The starting design was a nanobody set against a DUF3052 domain-containing protein from Deinococcus.

Target sequence: MHLKPELRIQVFGEPQPTPEEHITGNTTADPDAVVAHAHNQQELEALLPDLRGAIKKNTLIWLLYPKGNKAFHRDTIHTFMRTQGLQGTSMISVDKIWSAMRFKMLD

Starting nanobody: QVQLQESGGGLVQAGGSLRLSCAVSGITFSDSYMYWYRQAPGKQRELVAIIDRGGGTWYADSAKGRFTISRDNTKNTVYLQMDNLKPEDTAVYYCNAEFNFTFYWGQGTQVTVSS

Co-folded model of the target and the binder:
Amino acid sequence: MHLKPELRIQVFGEPQPTPEEHITGNTTADPDAVVAHAHNQQELEALLPDLRGAIKKNTLIWLLYPKGNKAFHRDTIHTFMRTQGLQGTSMISVDKIWSAMRFKMLD
Amino acid sequence: QVQLQESGGGLVQAGGSLRLSCAVSGITFSDSYMYWYRQAPGKQRELVAIIDRGGGTWYADSAKGRFTISRDNTKNTVYLQMDNLKPEDTAVYYCNAEFNFTFYWGQGTQVTVSS
């Protein structure tokens, strides 16, 4: 996820099981980056209003989601977030459990 | 070079049906997300439907229950079946592909629905 240590990072959701690249939050206001964790669609929908309240045009946006869930995966997340004005811009494998997708705000 | 070619537009009476097609070349079509947009005169372009790589779909409220997006990966083609057409569906319809987080646009096809 290439997050520098000096960034102001706000974390959303529950990172269980703990990702190998475990990002701990250091702010609750005006973050440089947000790192969200969701295990399913319901969790993603629940965190989205607070995440949207935290982001601005240049905020780095990462969502971690577990591998192997046929109901909640790259395609369903990408499409849902697109309908919410958030465009996927890249994706990485974090570890054997977690994938992460980066987003930007649509204009 | 990536090319998207829409077809199947035309003039139809209200209540009628049209099937739009978009043939895609220059990308690995099965790894693409496909979109239909439309733009009526004097209005902003709006997203109508999405189909993901595995065939999962999404529809705008204006299209639900009347429009069906589908894809044929053997023909590198995405379709929009439009049923029960209304005059407010009159617009230029655009095919849009997303591949490797990059977007490619077709030139559009005109759909005109007369009352």

Numbering is sequential along each chain rather than by an antibody scheme. The nanobody's CDR1 and CDR2 lay along a target helix running from Arg74 to Thr83, while CDR3 reached the neighbouring strand at Gln87 to Ser90. None of these binders was made or assayed; all structures and outcomes were computed. Each candidate was built on the incumbent, the best design so far.

Predicted binding by the Y33H+I50R variant fell far behind that of the starting design. Tyr33 had hydrogen-bonded to target Asp75, and Ile50 had rested against target Thr79. The variant could not be placed reliably; a long, charged arginine may fit that small contact poorly.

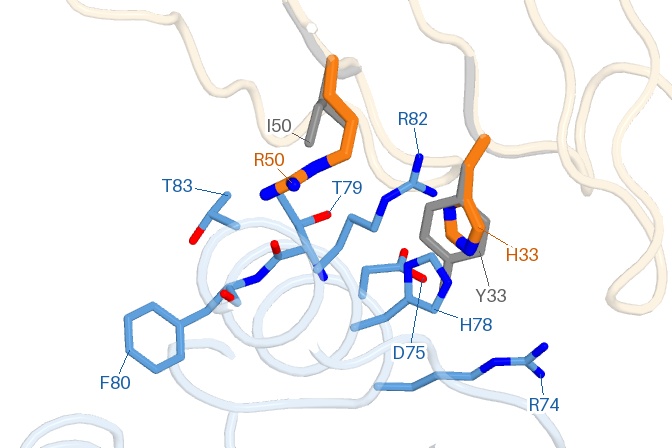
Y33H+I50R laid onto the earlier pose near target Asp75, His78 and Thr79, with old side chains gray, new ones orange and target residues blue. Here and below, any dashes link polar atoms that lie close in one sampled model; a bond that most other predictions lack is treated as absent in the text.

The D52R+F101L variant, modelled with the target, seemed a far weaker binder and had no dependable pose. It removed a like-charge pairing between Asp52 and target Asp75, but also the Phe101 ring that covered target Gly88 to Ser90. Leucine may cover that strand less well.

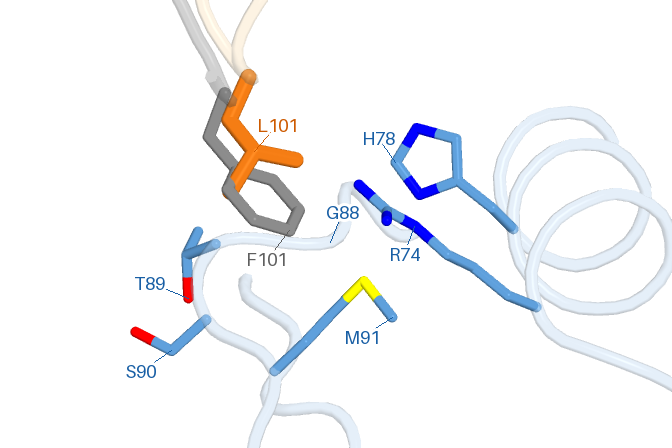
F101L beside target Gly88, Thr89 and Ser90.

Computed binding after G55S+E98D was better, making this the incumbent. Position 55 made no lasting contact as either residue. In CDR3, the shorter Asp98 kept the hydrogen bond to target His78, though here not the one to Gln87. Nearby, binder Asn96 gained a hydrogen bond to target Arg82 and framework Leu47 met target Thr83, suggesting a slightly different seating.

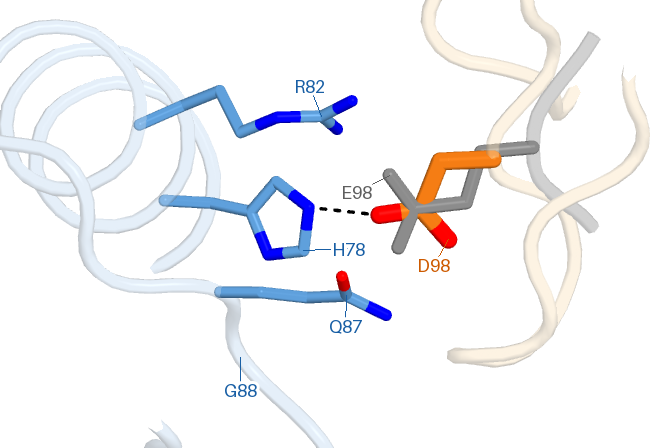
E98D among target His78, Arg82 and Gln87.

With D52R+G56D, the binder likely ranked above the incumbent, and both substitutions were kept. Asp52 had only grazed target Thr79, whereas Arg52 lay along target Asp75, Thr76 and Thr79 and hydrogen-bonded to the last. Asp56 stayed clear, and binder Asp98 gained a salt bridge to target Arg82. Arginine plausibly suited this polar, acidic stretch, which cast suspicion on F101L in the earlier pairing.

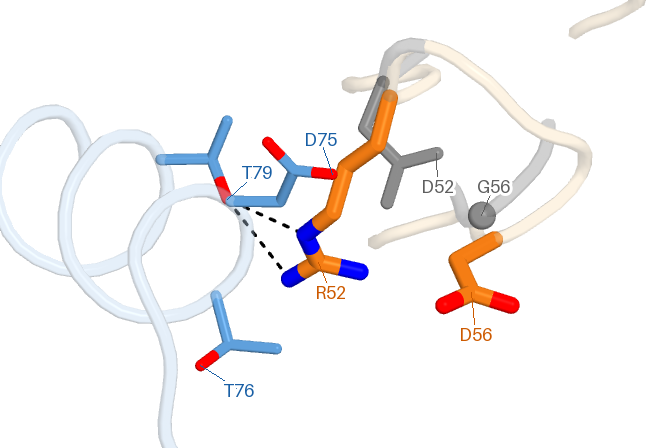
D52R+G56D near target Asp75, Thr76 and Thr79.

Modelled binding by Y33H+R52Y trailed the incumbent's by a wide margin, and its pose was uncertain. Both original side chains had hydrogen-bonded to the target helix. Tyrosine at 52 offered neither arginine's charge nor its flexibility, a possible cause.

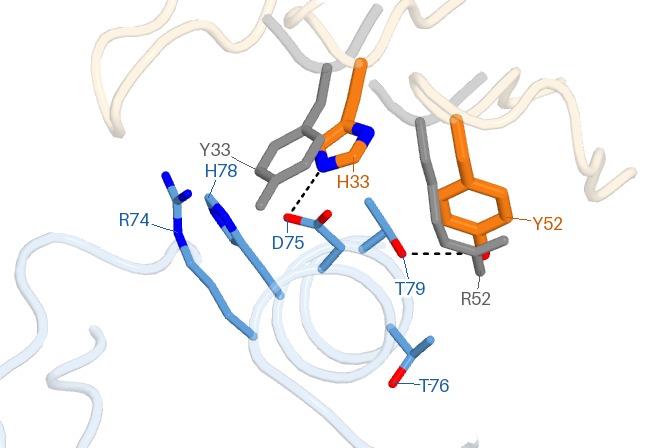
Y33H+R52Y by target Asp75, His78 and Thr79.

The I50A+R53D variant appeared much weaker in modelling, with no trustworthy placement. Alanine shortened the side chain that met target Thr79. Aspartate replaced Arg53, which had formed a salt bridge with target Asp75 despite the nearby target Arg74, so attraction may have become repulsion.

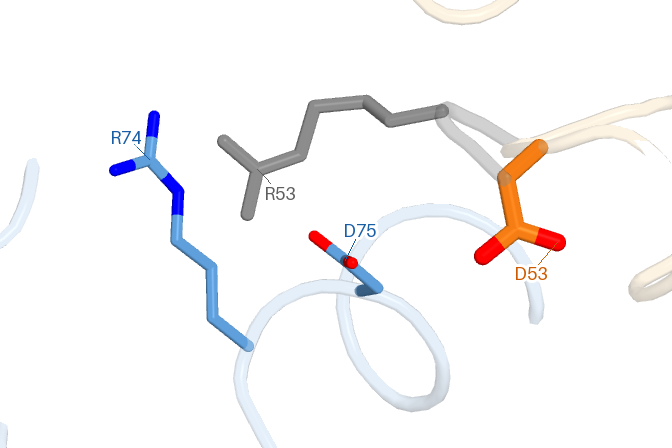
R53D laid onto the earlier pose beside target Arg74 and Asp75.

After Y35N+D98Y, predicted binding was far worse and the pose unresolved. Tyr35 had leaned on target Arg82, while Asp98 in the incumbent bridged to that arginine and hydrogen-bonded to target His78 and Gln87. A bulky, neutral tyrosine at 98 probably could not sustain this network.

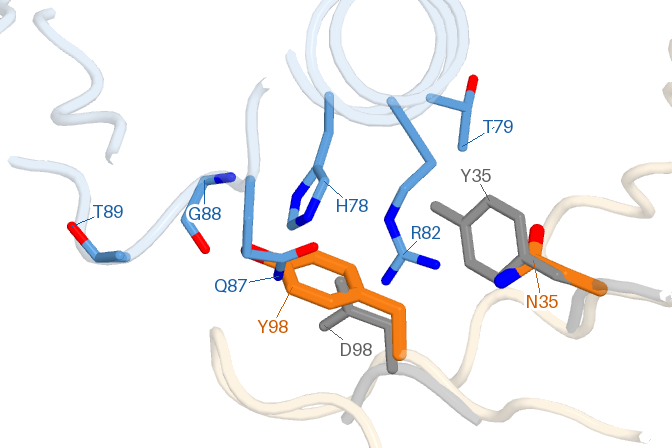
Y35N+D98Y laid onto the earlier pose near target His78, Arg82 and Gln87.

R53N+F101Q likely ranked far below the incumbent and yielded no credible pose. Asparagine gave up the charge that paired with target Asp75. Glutamine replaced a ring that by now nestled among target Arg74, His78, Gly88 to Met91 and Met101, a partly nonpolar site that seems ill suited to an amide.

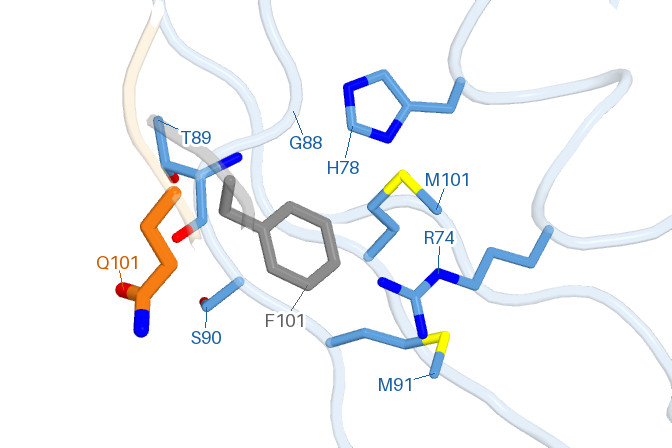
F101Q laid onto the earlier pose among target His78, Met91 and Met101.

Predicted binding by Y33W+F103L lagged far behind the incumbent's. Trp33 still touched target Asp75, His78 and Thr79 but lacked tyrosine's hydrogen bond to Asp75. Leu103 met target Arg82 and Gln87, where Phe103 had met Gln87 and Leu106, and binder Asp98 lost its bond to Gln87. These modest changes did not clearly explain so large a drop.

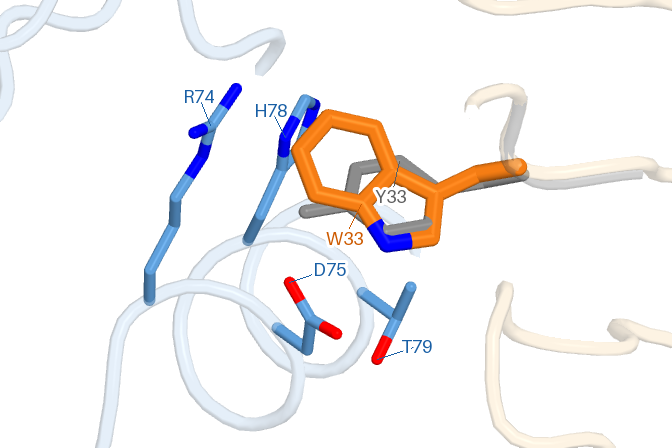
Y33W against target Asp75, His78 and Thr79.

In modelling, Y35D+N96D looked far weaker and could not be positioned with confidence. Both binder positions had engaged target Arg82, so acids might seem complementary. But that arginine already paired with binder Asp98, and extra carboxylates may have repelled one another.

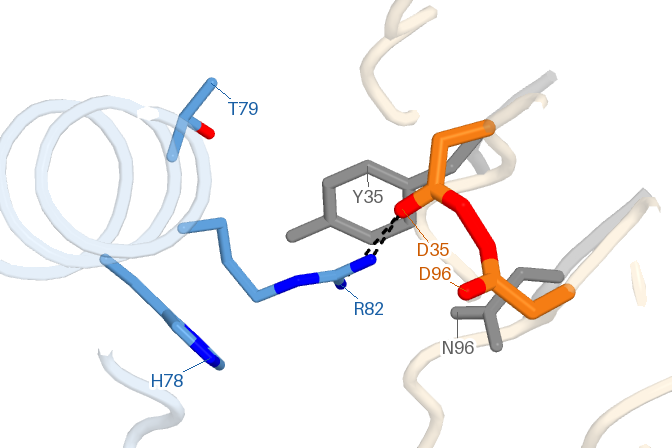
Y35D+N96D near target Arg82.

Computed binding after Y33K+R53K was much poorer, with no reliable pose. Both lysines offered positive charge near target Asp75. That apparently could not make up for losing the ring at 33, the arginine's broad hydrogen-bonding head at 53, or both.

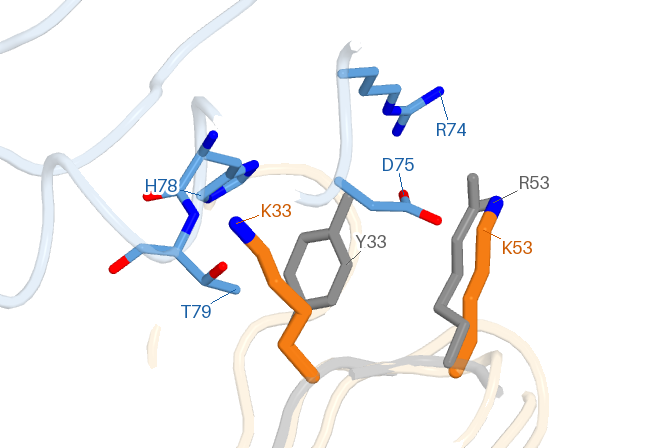
Y33K+R53K laid onto the earlier pose by target Arg74, Asp75 and His78.

With R52T+T57I, the binder was expected to rank below the incumbent. Position 57 stayed off the target, while the short Thr52 only brushed target Thr79, forfeiting arginine's hydrogen bond and reach along the helix. That loss seemed to outweigh new contacts from binder Tyr35 and Tyr37 to target Arg82.

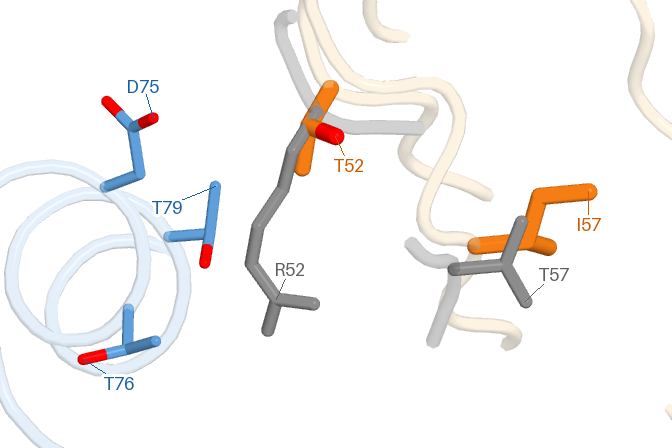
R52T+T57I near target Asp75, Thr76 and Thr79.

Modelled binding by D98E+F103N fell well short of the incumbent's. Glu98 kept the links to target His78 and Arg82 but not Gln87. Asn103 hydrogen-bonded to target Arg82 instead of lying against Gln87 and Leu106, perhaps a poor trade for nonpolar contact.

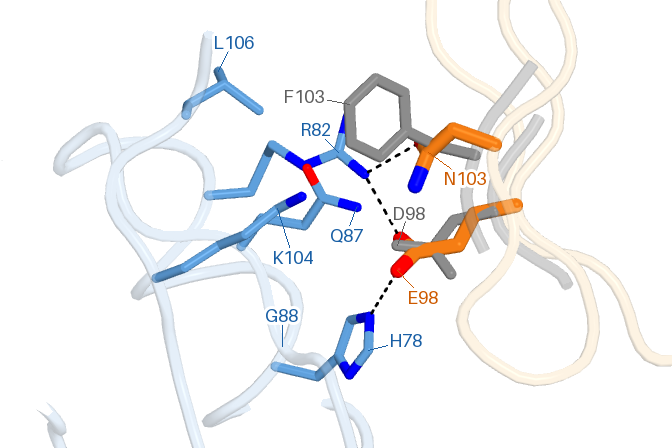
D98E+F103N among target His78, Arg82, Gln87 and Leu106.

The Y33F+F103L variant seemed a stronger binder in modelling and became the incumbent. Phe33 kept the contacts with target Asp75, His78 and Thr79 without a hydrogen bond, and Leu103 again met target Arg82 and Gln87. In the framework, Tyr37 reached target Leu106 and Arg45 bonded to the backbone of target Asp107. This candidate differed from Y33W+F103L only at 33, so phenylalanine was clearly favored over tryptophan, probably because the double ring was too bulky.

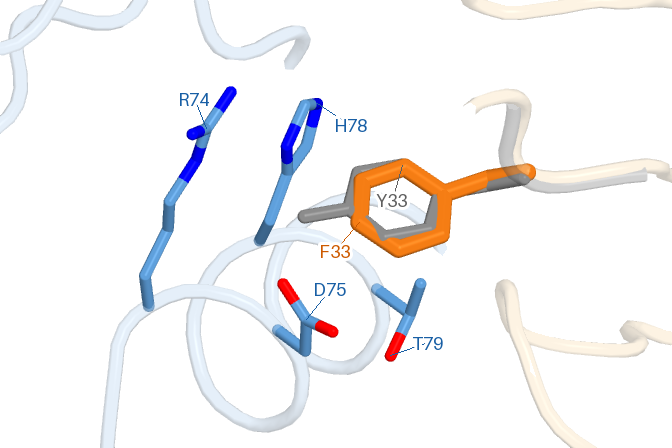
Y33F against target Asp75, His78 and Thr79.

Predicted binding after R53L+L103E was far worse. Leu53 scarcely reached target Asp75, losing that salt bridge, while Glu103 formed one with target Arg82 in place of leucine's close fit. The framework also let go of target Leu106 and Asp107. The new ion pair apparently did not repay these losses.

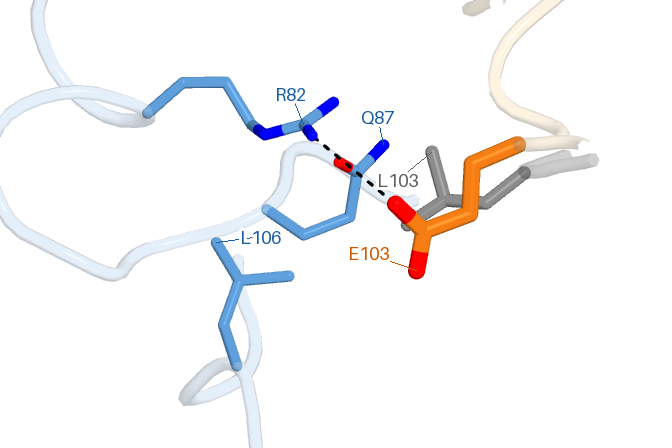
L103E near target Arg82, Gln87 and Leu106.

N96I+F101Y likely ranked far beneath the incumbent. Ile96 could not replace asparagine's hydrogen bond to target Arg82. Tyr101 stayed on the strand but lost target Arg74 and Met101, perhaps displaced by its hydroxyl. The framework contacts with target Leu106 and Asp107 disappeared too.

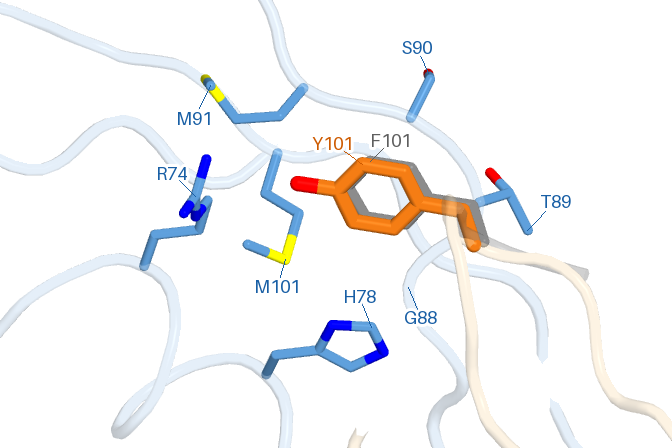
F101Y among target Arg74, His78, Met91 and Met101.

Computed binding by Y35D+W58I trailed the incumbent's badly. Asp35 formed a salt bridge with target Arg82, and Ile58 touched target Thr79 as well as tryptophan's partner, Thr83. Yet framework contacts with target Arg82, Leu106 and Asp107 were lost, suggesting that one or both rings had helped seat the binder.

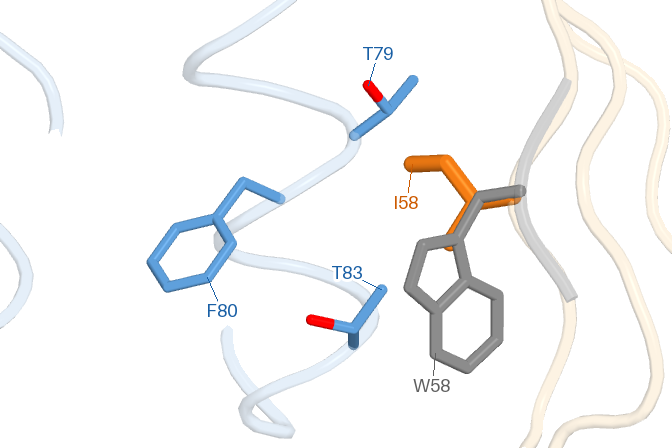
W58I near target Thr79 and Thr83.

The F33H+I50P variant, once modelled, seemed about equal to the incumbent and was not adopted. His33 kept phenylalanine's contacts and added a hydrogen bond to target His78. Pro50 left target Thr79 and only skimmed Thr83, while binder Arg52 lost its hydrogen bond and Trp58 its contact. Gains and losses may have cancelled, and histidine at 33 was evidently tolerable in this setting.

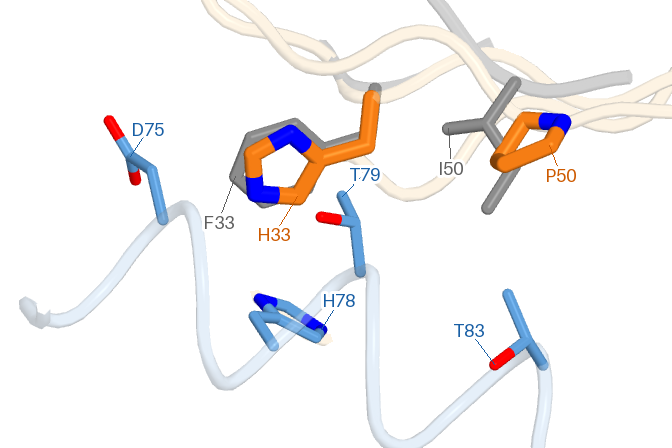
F33H+I50P by target Asp75, His78, Thr79 and Thr83.

The best design overall carried Y33F+D52R+G55S+G56D+E98D+F103L. It was predicted to bind far better than the starting nanobody, with a confidently modelled interface.

Final nanobody: QVQLQESGGGLVQAGGSLRLSCAVSGITFSDSFMYWYRQAPGKQRELVAIIRRGSDTWYADSAKGRFTISRDNTKNTVYLQMDNLKPEDTAVYYCNADFNFTLYWGQGTQVTVSS

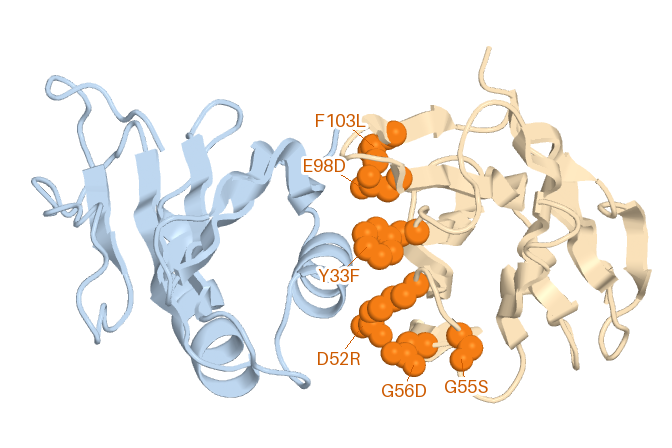
The final complex, with the target pale blue, the binder pale orange and side chains that differ from the start as orange spheres.

The predictions favored a binder that gripped both the helix and the adjacent strand, although paired substitutions left most single effects inferred. Around target Asp75 to Thr79, they favored arginines at binder positions 52 and 53 and a single aromatic ring at 33, whose hydroxyl was dispensable. Target Arg82 was best served by Asp98, which also bonded to target His78, with the neutral Tyr35, Tyr37 and Asn96 around it. The site between helix and strand suited phenylalanine at 101, and position 103 suited a nonpolar residue such as leucine. Ile50 and Trp58 covered the helix threonines, and the framework extended the interface to target Leu106 and Asp107.

The predictions argued against tryptophan at 33, replacing Arg53 or Phe101, polar residues at 103, and additional acids around target Arg82, even when they formed a salt bridge.